# Designing a minibinder against a Roseobacter GAF domain protein

A phenylalanine in a loop is the landmark of this site, offering a broad, nonpolar ring next to a methionine, a proline and a few charged residues. It belongs to our target, a GAF domain-containing protein from Roseobacter. All the structures and outcomes described here are computational predictions, and none has been checked at the bench.

The target sequence, which may be one domain of the protein: MEKDNGIYSLDALAEWLNGEIGDCSVLITQTQADRQLNLASSGVPLPKALRLEMPIRYSICQHVKAMDFPLVVDNALTHPLLRDNDAVTELGIAAYAGAPTHYGNLQPFGAVCVLKRSIHRWQASEISLILRAASFADRVFASTGNHSPRS

The starting binder, a minibinder of 70 residues: NKTFREIKKLPKEFRNKVKSLKKKGKEYLVDKVKKESKKKLREIFKKAPELGEEDFDYPWDNMSRVADAL

Co-folded model of the target and the binder:
């Protein structure tokens, strides 16, 4: 990642966020009605079948998109929105923090999220990094003319 | 992002109300302020996944954590 020139791609953004937080997985996603697309990732030990996209039952980002507001969960095993999510029950995700991303006229699109396989108390500094990463993603989506699969 | 802006204002309103009650020696009313803030959160999250009353504290805690990080 180029510190002096900023971040110019979703892949570089994911790598940057992973480096700043450490010991985590990062996904930058687009959430659709029946699936989640994983547009960029860093440090994500996903089965090959789930690396580029996953059925909606694995998506935590769907809640971030629907709320158009960040979701910060220290313990996904007990959280009422997440405890029955397949990413938690099948993939071992135990902590999640994510912020919504947008395209076009600021329509919710997906999320930038950070995941851990252990329960984690998200610090304000970590949440701030995630919020800033989502803002960068919005600018990336704006600069590419909003070429999502449904445009 | 109208919903995001409205949610960002609630922690400040909450903190200000709690400070005012503490200044007036009315800390026993702080729980009432928390209940009113939960009602406001439910209005904002009308389209969010359905939440029961026992689940409501997660949206409030969530909003508060985000506001502290801004």
């Amino acid at each position: 990642m180029e510190k002096d020139n900023g971040i110019y791609s979703l892949d570089a953004l994911a790598e940057w966020l992973n480096g700043e937080i450490g010991d985590c997985s990062v996904l930058i996603t687009q959430t659709q009605a029946d699936r989640q697309l994983n547009l960029a990732s860093s440090g994500v030990p996903l089965p090959k079948a789930l690396r580029l996209e996953m059925p909606i039952r694995y998506s935590i980002c769907q809640h971030v998109k629907a709320m158009d507001f960040p979701l910060v969960v220290d313990n996904a095993l007990t959280h009422p929105l997440l405890r029955d999510n397949d990413a938690v029950t099948e993939l071992g995700i135990a902590a999640y923090a994510g912020a919504p991303t947008h395209y076009g006229n600021l329509q919710p699109f997906g999320a930038v999220c950070v995941l851990k396989r252990s329960i984690h108390r998200w610090q304000a500094s970590e949440i701030s990094l995630i919020l800033r990463a989502a803002s960068f993603a919005d600018r990336v989506f704006a600069s590419t003319g909003n070429h999502s699969p449904r445009s | 992002n109208k919903t995001f802006r409205e949610i960002k204002k609630l922690p400040k309103e909450f903190r200000n109300k709690v400070k005012s009650l503490k200044k007036k020696g009315k800390e026993y009313l702080v729980d009432k302020v928390k209940k009113e803030s939960k009602k406001k959160l439910r209005e904002i999250f009308k389209k969010a996944p359905e939440l029961g009353e026992e689940d409501f504290d997660y949206p409030w805690d969530n909003m508060s954590r985000v506001a502290d990080a801004l």

In the starting model, the binder meets the target with its third helix and the residue just after it. The binder's Asp55 and Tyr58 rest against the target's Pro80, with Tyr58 also reaching His79. Further along the binder, Asn62 and Arg65 make hydrogen bonds to target backbone, while Met63 and Val66 lie against the landmark ring, the target's Phe69. The binder's Ala69 and Leu70 meet a target helix that carries Ala124, Ile127, Ser128 and Leu131.

Each variant makes one change to the incumbent, the best design so far, and is judged against it. Changes such as E27A always refer to the binder.

1. Would ordering E27A give us a better predicted binder than we have now? No, an equivalent one, so the starting design remains the incumbent. Position 27 lies in the binder's second helix, and neither glutamate nor alanine makes a lasting contact with the target there. The binder settles a little differently, and its Arg65 no longer sits close to the like charge of the target's Arg121. Separating two positive charges sounds useful, but it brings no evident gain in this variant.

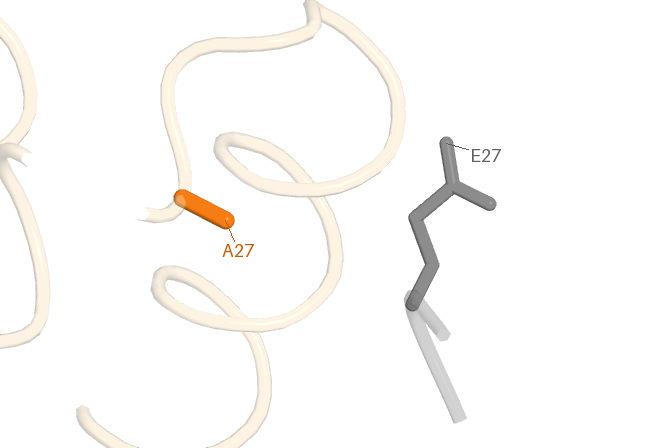
Close-up of E27A with the old binder laid onto the new pose, the old side chain in gray and the new one in orange; target residues would be blue, but none is near enough to draw. Each close-up shows one of several predicted models, with close polar atoms joined by dashes; the text follows the consensus of the predictions, so the two can differ.

2. Does D55P reduce the binder's predicted affinity for the target? No, it leaves it about as it is, and the incumbent stays. Asp55, in the binder's third helix, rests against the target's Pro80, and the proline that replaces it has no regular partner on the target. As the binder repositions, its Tyr58 picks up the target's Leu81 and its Leu70 lets go of the target's Leu131. These gains and losses may offset one another, and the aspartate's contact appears dispensable.

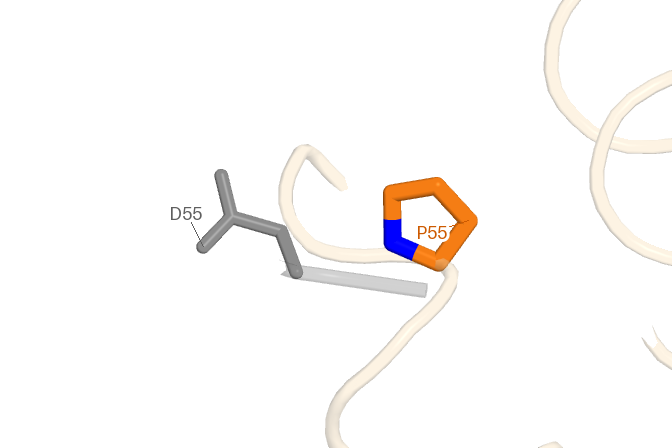
Close-up of D55P with the old binder laid onto the new pose and no target residue close enough to show.

3. Does the R65Y variant represent an improvement in predicted binding? No, a large regression, and the change is dropped. Arg65, in the binder's third helix, forms a salt bridge with the target's Asp74, donates a hydrogen bond to the backbone of Trp122 and lies against Arg121 despite their shared charge. With tyrosine, the binder cannot be placed reliably on the target, so there are no new contacts to interpret. Tyrosine can make a hydrogen bond, but it lacks arginine's positive charge and flexible reach, which probably suit this polar patch.

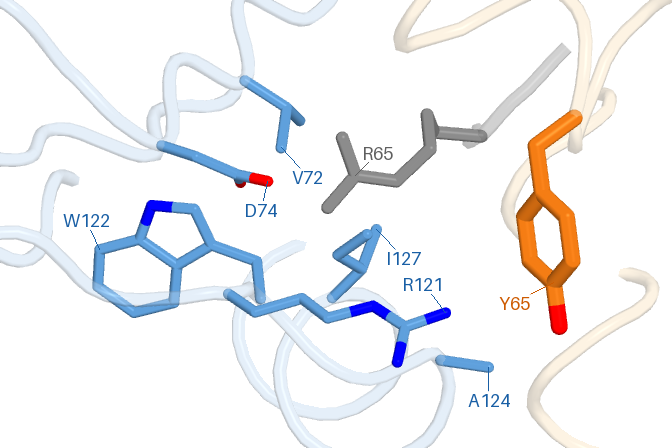
Close-up of R65Y with the target's Val72, Asp74, Arg121, Trp122, Ala124 and Ile127.

4. Would we expect a better binder if we ordered M63S? No, a worse one, so we keep the incumbent. Met63, in the binder's third helix, lies against the ring of the target's Phe69. Methionine is long, flexible and nonpolar, well suited to covering an aromatic surface, whereas serine is short and polar. The serine variant yields no trustworthy model of the complex, and a reasonable inference is that it leaves too much of the ring uncovered.

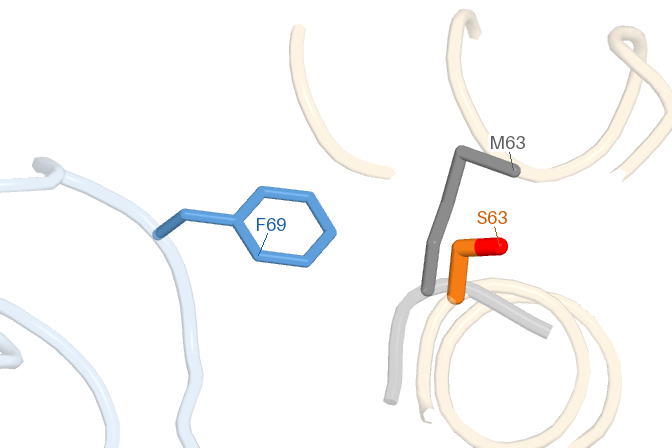
Close-up of M63S with the target's Phe69.

5. Is N62F predicted to reduce the binder's affinity? Yes, it reduces it, and the change is set aside. Asn62, in the binder's third helix, hydrogen-bonds to the backbone of the target's Pro70 and Val72 and touches Leu71. Those residue names suggest a greasy patch, but the asparagine is largely engaging their polar main chain. A phenylalanine side chain cannot make those bonds and needs more room, which may explain why the variant's position on the target becomes uncertain.

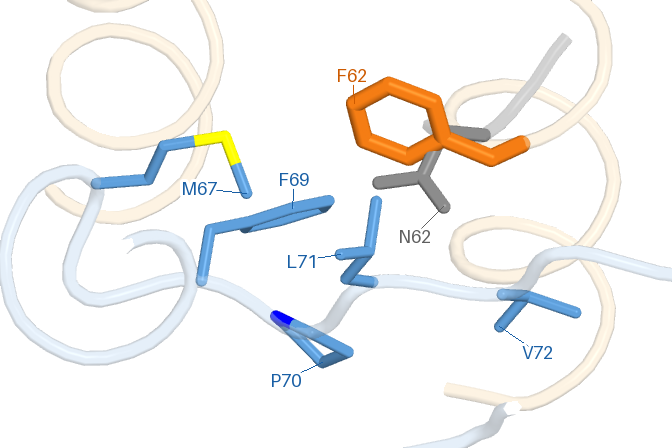
Close-up of N62F with the target's Met67, Phe69, Pro70, Leu71 and Val72.

6. Does the K12R variant improve modelled binding to the target? Yes, it is an improvement, and it becomes the incumbent. Position 12 lies in the binder's first helix, where neither the lysine nor the arginine holds a consistent contact with the target. The binder does move, however, and its Pro11 and Arg15 now lie against the target's Phe69. The benefit plausibly comes from bringing the first helix onto the ring, though the contacts do not show why swapping one positive side chain for another causes that movement.

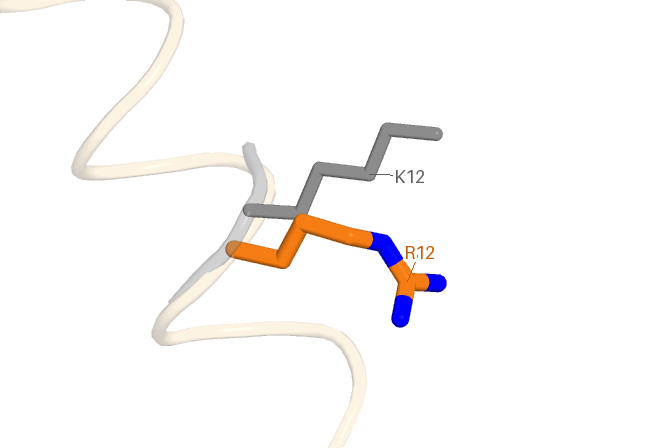
Close-up of K12R with the old binder laid onto the new pose and no target residue within drawing range.

7. Would ordering K23A give us a better predicted binder than the incumbent? Yes, a better one, and the new incumbent carries both K12R and K23A. Position 23 is also in the binder's first helix and stays clear of the target as either lysine or alanine. Elsewhere, the binder's Arg12 now touches the target's Asp68, although no salt bridge is seen. Alanine favors helical structure and might steady this helix, but that is a guess about an indirect effect.

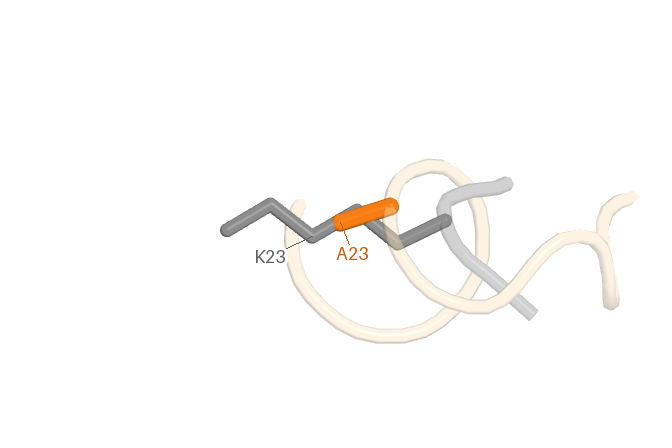
Close-up of K23A, with no target residue near enough to draw.

8. Does M63S, made on this newer incumbent, reduce the computed affinity? Yes, it reduces it sharply, and the incumbent is unchanged. Once more the binder's methionine gives up its place against the target's Phe69, and the serine variant has no dependable binding arrangement. The binder's Pro11 and Arg15 also touch that ring in the incumbent, yet they evidently cannot stand in for Met63. Seeing a loss in both backgrounds strengthens the case for a sizable nonpolar side chain here.

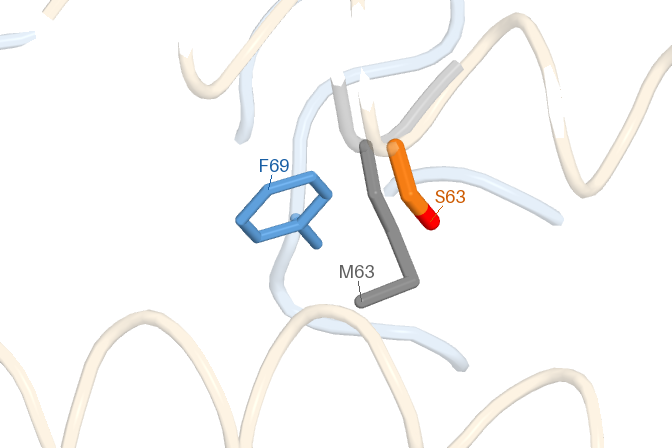
Close-up of M63S in the newer background, with the target's Phe69.

9. Does the P11L variant represent an improvement in predicted binding? Yes, a large one, and P11L joins K12R and K23A in the incumbent. Pro11, in the binder's first helix, touches only the target's Phe69, while leucine reaches both Phe69 and Met67. The binder's Phe14 also comes against Phe69, and its Arg12 loses the contact with the target's Asp68. Leucine probably helps by covering more of this nonpolar patch. It also restores the backbone hydrogen-bond donor that proline lacks, which may make for a more regular helix.

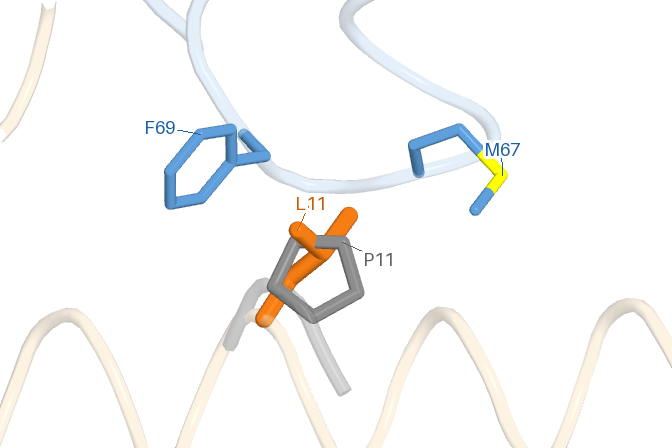
Close-up of P11L with the target's Met67 and Phe69.

10. Would ordering R65F be expected to give us a better binder? No, a much worse one, and we keep the arginine. In the incumbent, the binder's Arg65 still pairs with the target's Asp74 and bonds to the backbone of Trp122, close to the positive Arg121. Phenylalanine can supply neither interaction, and no convincing complex emerges. Both aromatic replacements at this position fare badly, which suggests that the salt bridge and hydrogen bond outweigh any repulsion from Arg121. A poor fit of the rigid rings could also contribute.

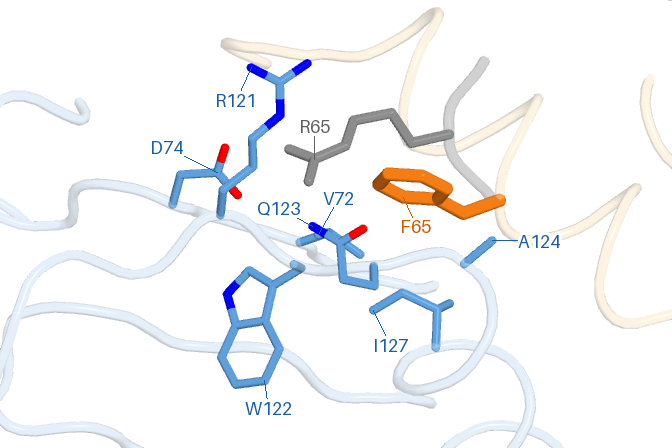
Close-up of R65F with the target's Val72, Asp74, Arg121, Trp122, Gln123, Ala124 and Ile127.

11. Does E53Q lower the binder's predicted affinity? No, it stays about level, and the change is not kept. Position 53 belongs to the binder's third helix but lies outside the stretch that meets the target. Glutamine removes the negative charge while keeping nearly the same shape, and since neither residue engages the target, that charge seems to matter little.

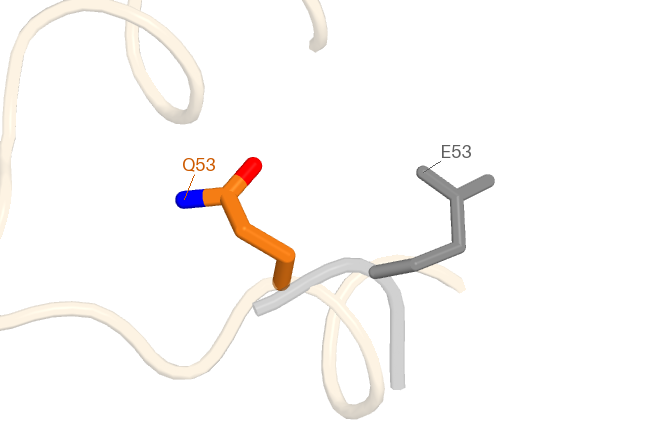
Close-up of E53Q, with no target residue close enough to show.

12. Is the K38R variant an improvement in computed binding? No, binding is modelled as neither better nor worse, so the incumbent stands. Position 38, in the binder's second helix, has no persistent partner on the target before or after the change. This is the same substitution as K12R, but here no new contacts appear elsewhere. The earlier gain therefore seems tied to its location and is no general argument for arginine.

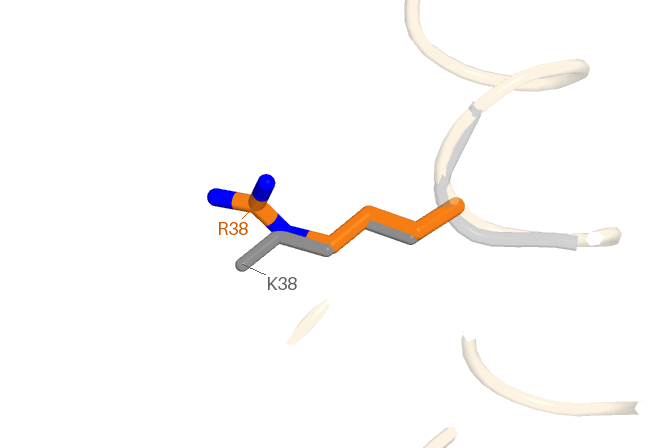
Close-up of K38R, with no target residue within drawing range.

13. Would ordering N1S get us a better binder, according to the predictions? No, a comparable one, and the incumbent stays. The binder's first residue lies in a loop at the tip of the chain, and neither asparagine nor serine holds on to the target. Exchanging small polar side chains at a chain end gives the interface little to respond to.

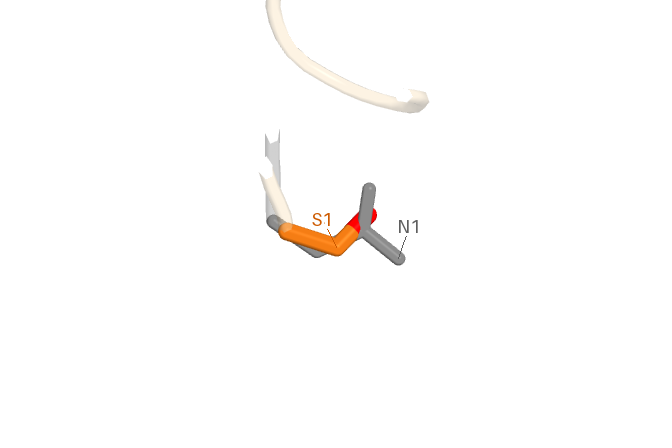
Close-up of N1S, with no target residue near enough to draw.

14. Is K19E expected to reduce affinity for the target? No, it leaves it much the same, and the change is not carried forward. It reverses a charge in the binder's first helix, but neither lysine nor glutamate makes regular contact with the target from this position. Even on a helix that contributes to the interface, a residue with no partner can apparently tolerate a drastic swap.

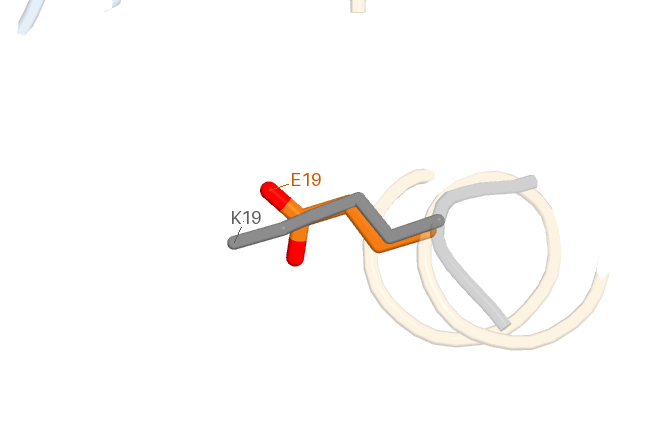
Close-up of K19E, with no target residue close enough to show.

15. Does the A69Y variant mark an improvement in modelled binding? No, a severe regression, so the alanine is retained. Ala69, in the binder's third helix, nestles against the target's Ala124, Ile127 and Ser128, with a backbone hydrogen bond involving Ser128. Tyrosine keeps only a touch on Ser128, without the bond, and the disturbance spreads. The binder's Ile7, Asn62 and Leu70 lose their packing against the target's Met67, Leu71 and Leu131, respectively. In exchange, the binder's Phe4 meets the target's Leu81, and its Arg12 touches the target's Met67 and bonds to the backbone of Ala66. These additions do not make up the loss. The likely problem is that the ring is too large for a spot where the two helices approach closely.

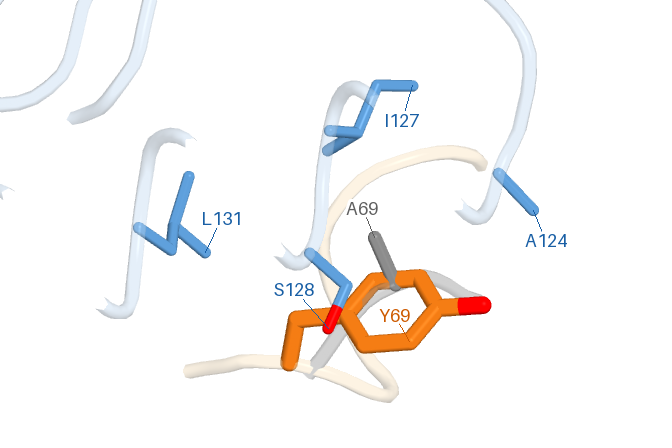
Close-up of A69Y with the target's Ala124, Ile127, Ser128 and Leu131.

16. Would ordering D31E give us a better predicted binder than we have now? No, an equivalent one, and the incumbent stays. The change lengthens an acidic side chain in the binder's second helix by one carbon while preserving its charge. Neither form engages the target, consistent with the lack of effect.

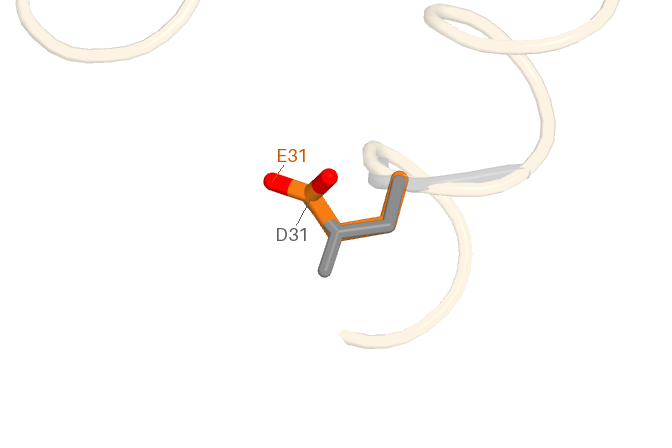
Close-up of D31E, with no target residue within drawing range.

The best design overall carries P11L, K12R and K23A. It is predicted to bind far better than the starting design, and its interface is modelled with confidence.

Its sequence: NKTFREIKKLLREFRNKVKSLKAKGKEYLVDKVKKESKKKLREIFKKAPELGEEDFDYPWDNMSRVADAL

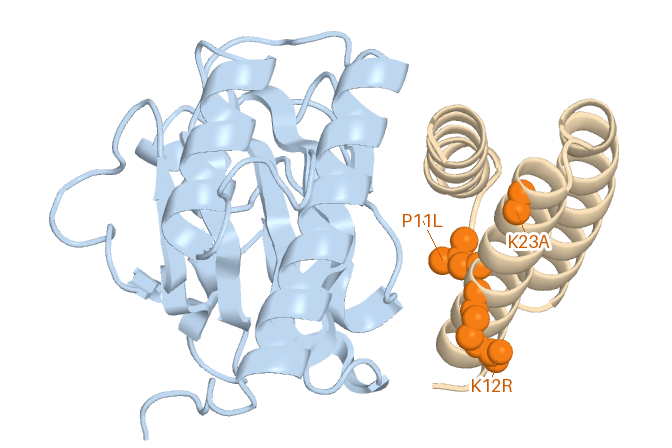
The whole final complex, with the target in pale blue, the binder in pale orange and the side chains that differ from the start as orange spheres.

For this target, the predictions favor generous nonpolar coverage of Phe69 and the neighboring Met67. The binder surrounds the ring with Met63 and Val66 from its third helix and Leu11, Phe14 and Arg15 from its first, while its Ile7, Lys8 and Leu11 cover the methionine. Its Arg15 also bonds to the backbone of the target's Asp68. The direct evidence is for leucine over proline at binder position 11 and methionine over serine at 63. Arg12 and Ala23 are worth keeping, though their predicted benefit appears indirect.

Beside that patch, the models favor precise polar partners: asparagine at binder position 62 for the backbone of the target's Pro70 and Val72, and arginine at 65 for the target's Asp74 and the backbone of Trp122. They favor a small residue at binder position 69, against the target helix. The binder's Tyr58 and Leu70 complete the edges, at the target's His79 and Pro80 and at Leu131, but neither has been varied. The predictions argue against aromatic rings at binder positions 62, 65 and 69, and against shrinking Met63 to a small polar residue.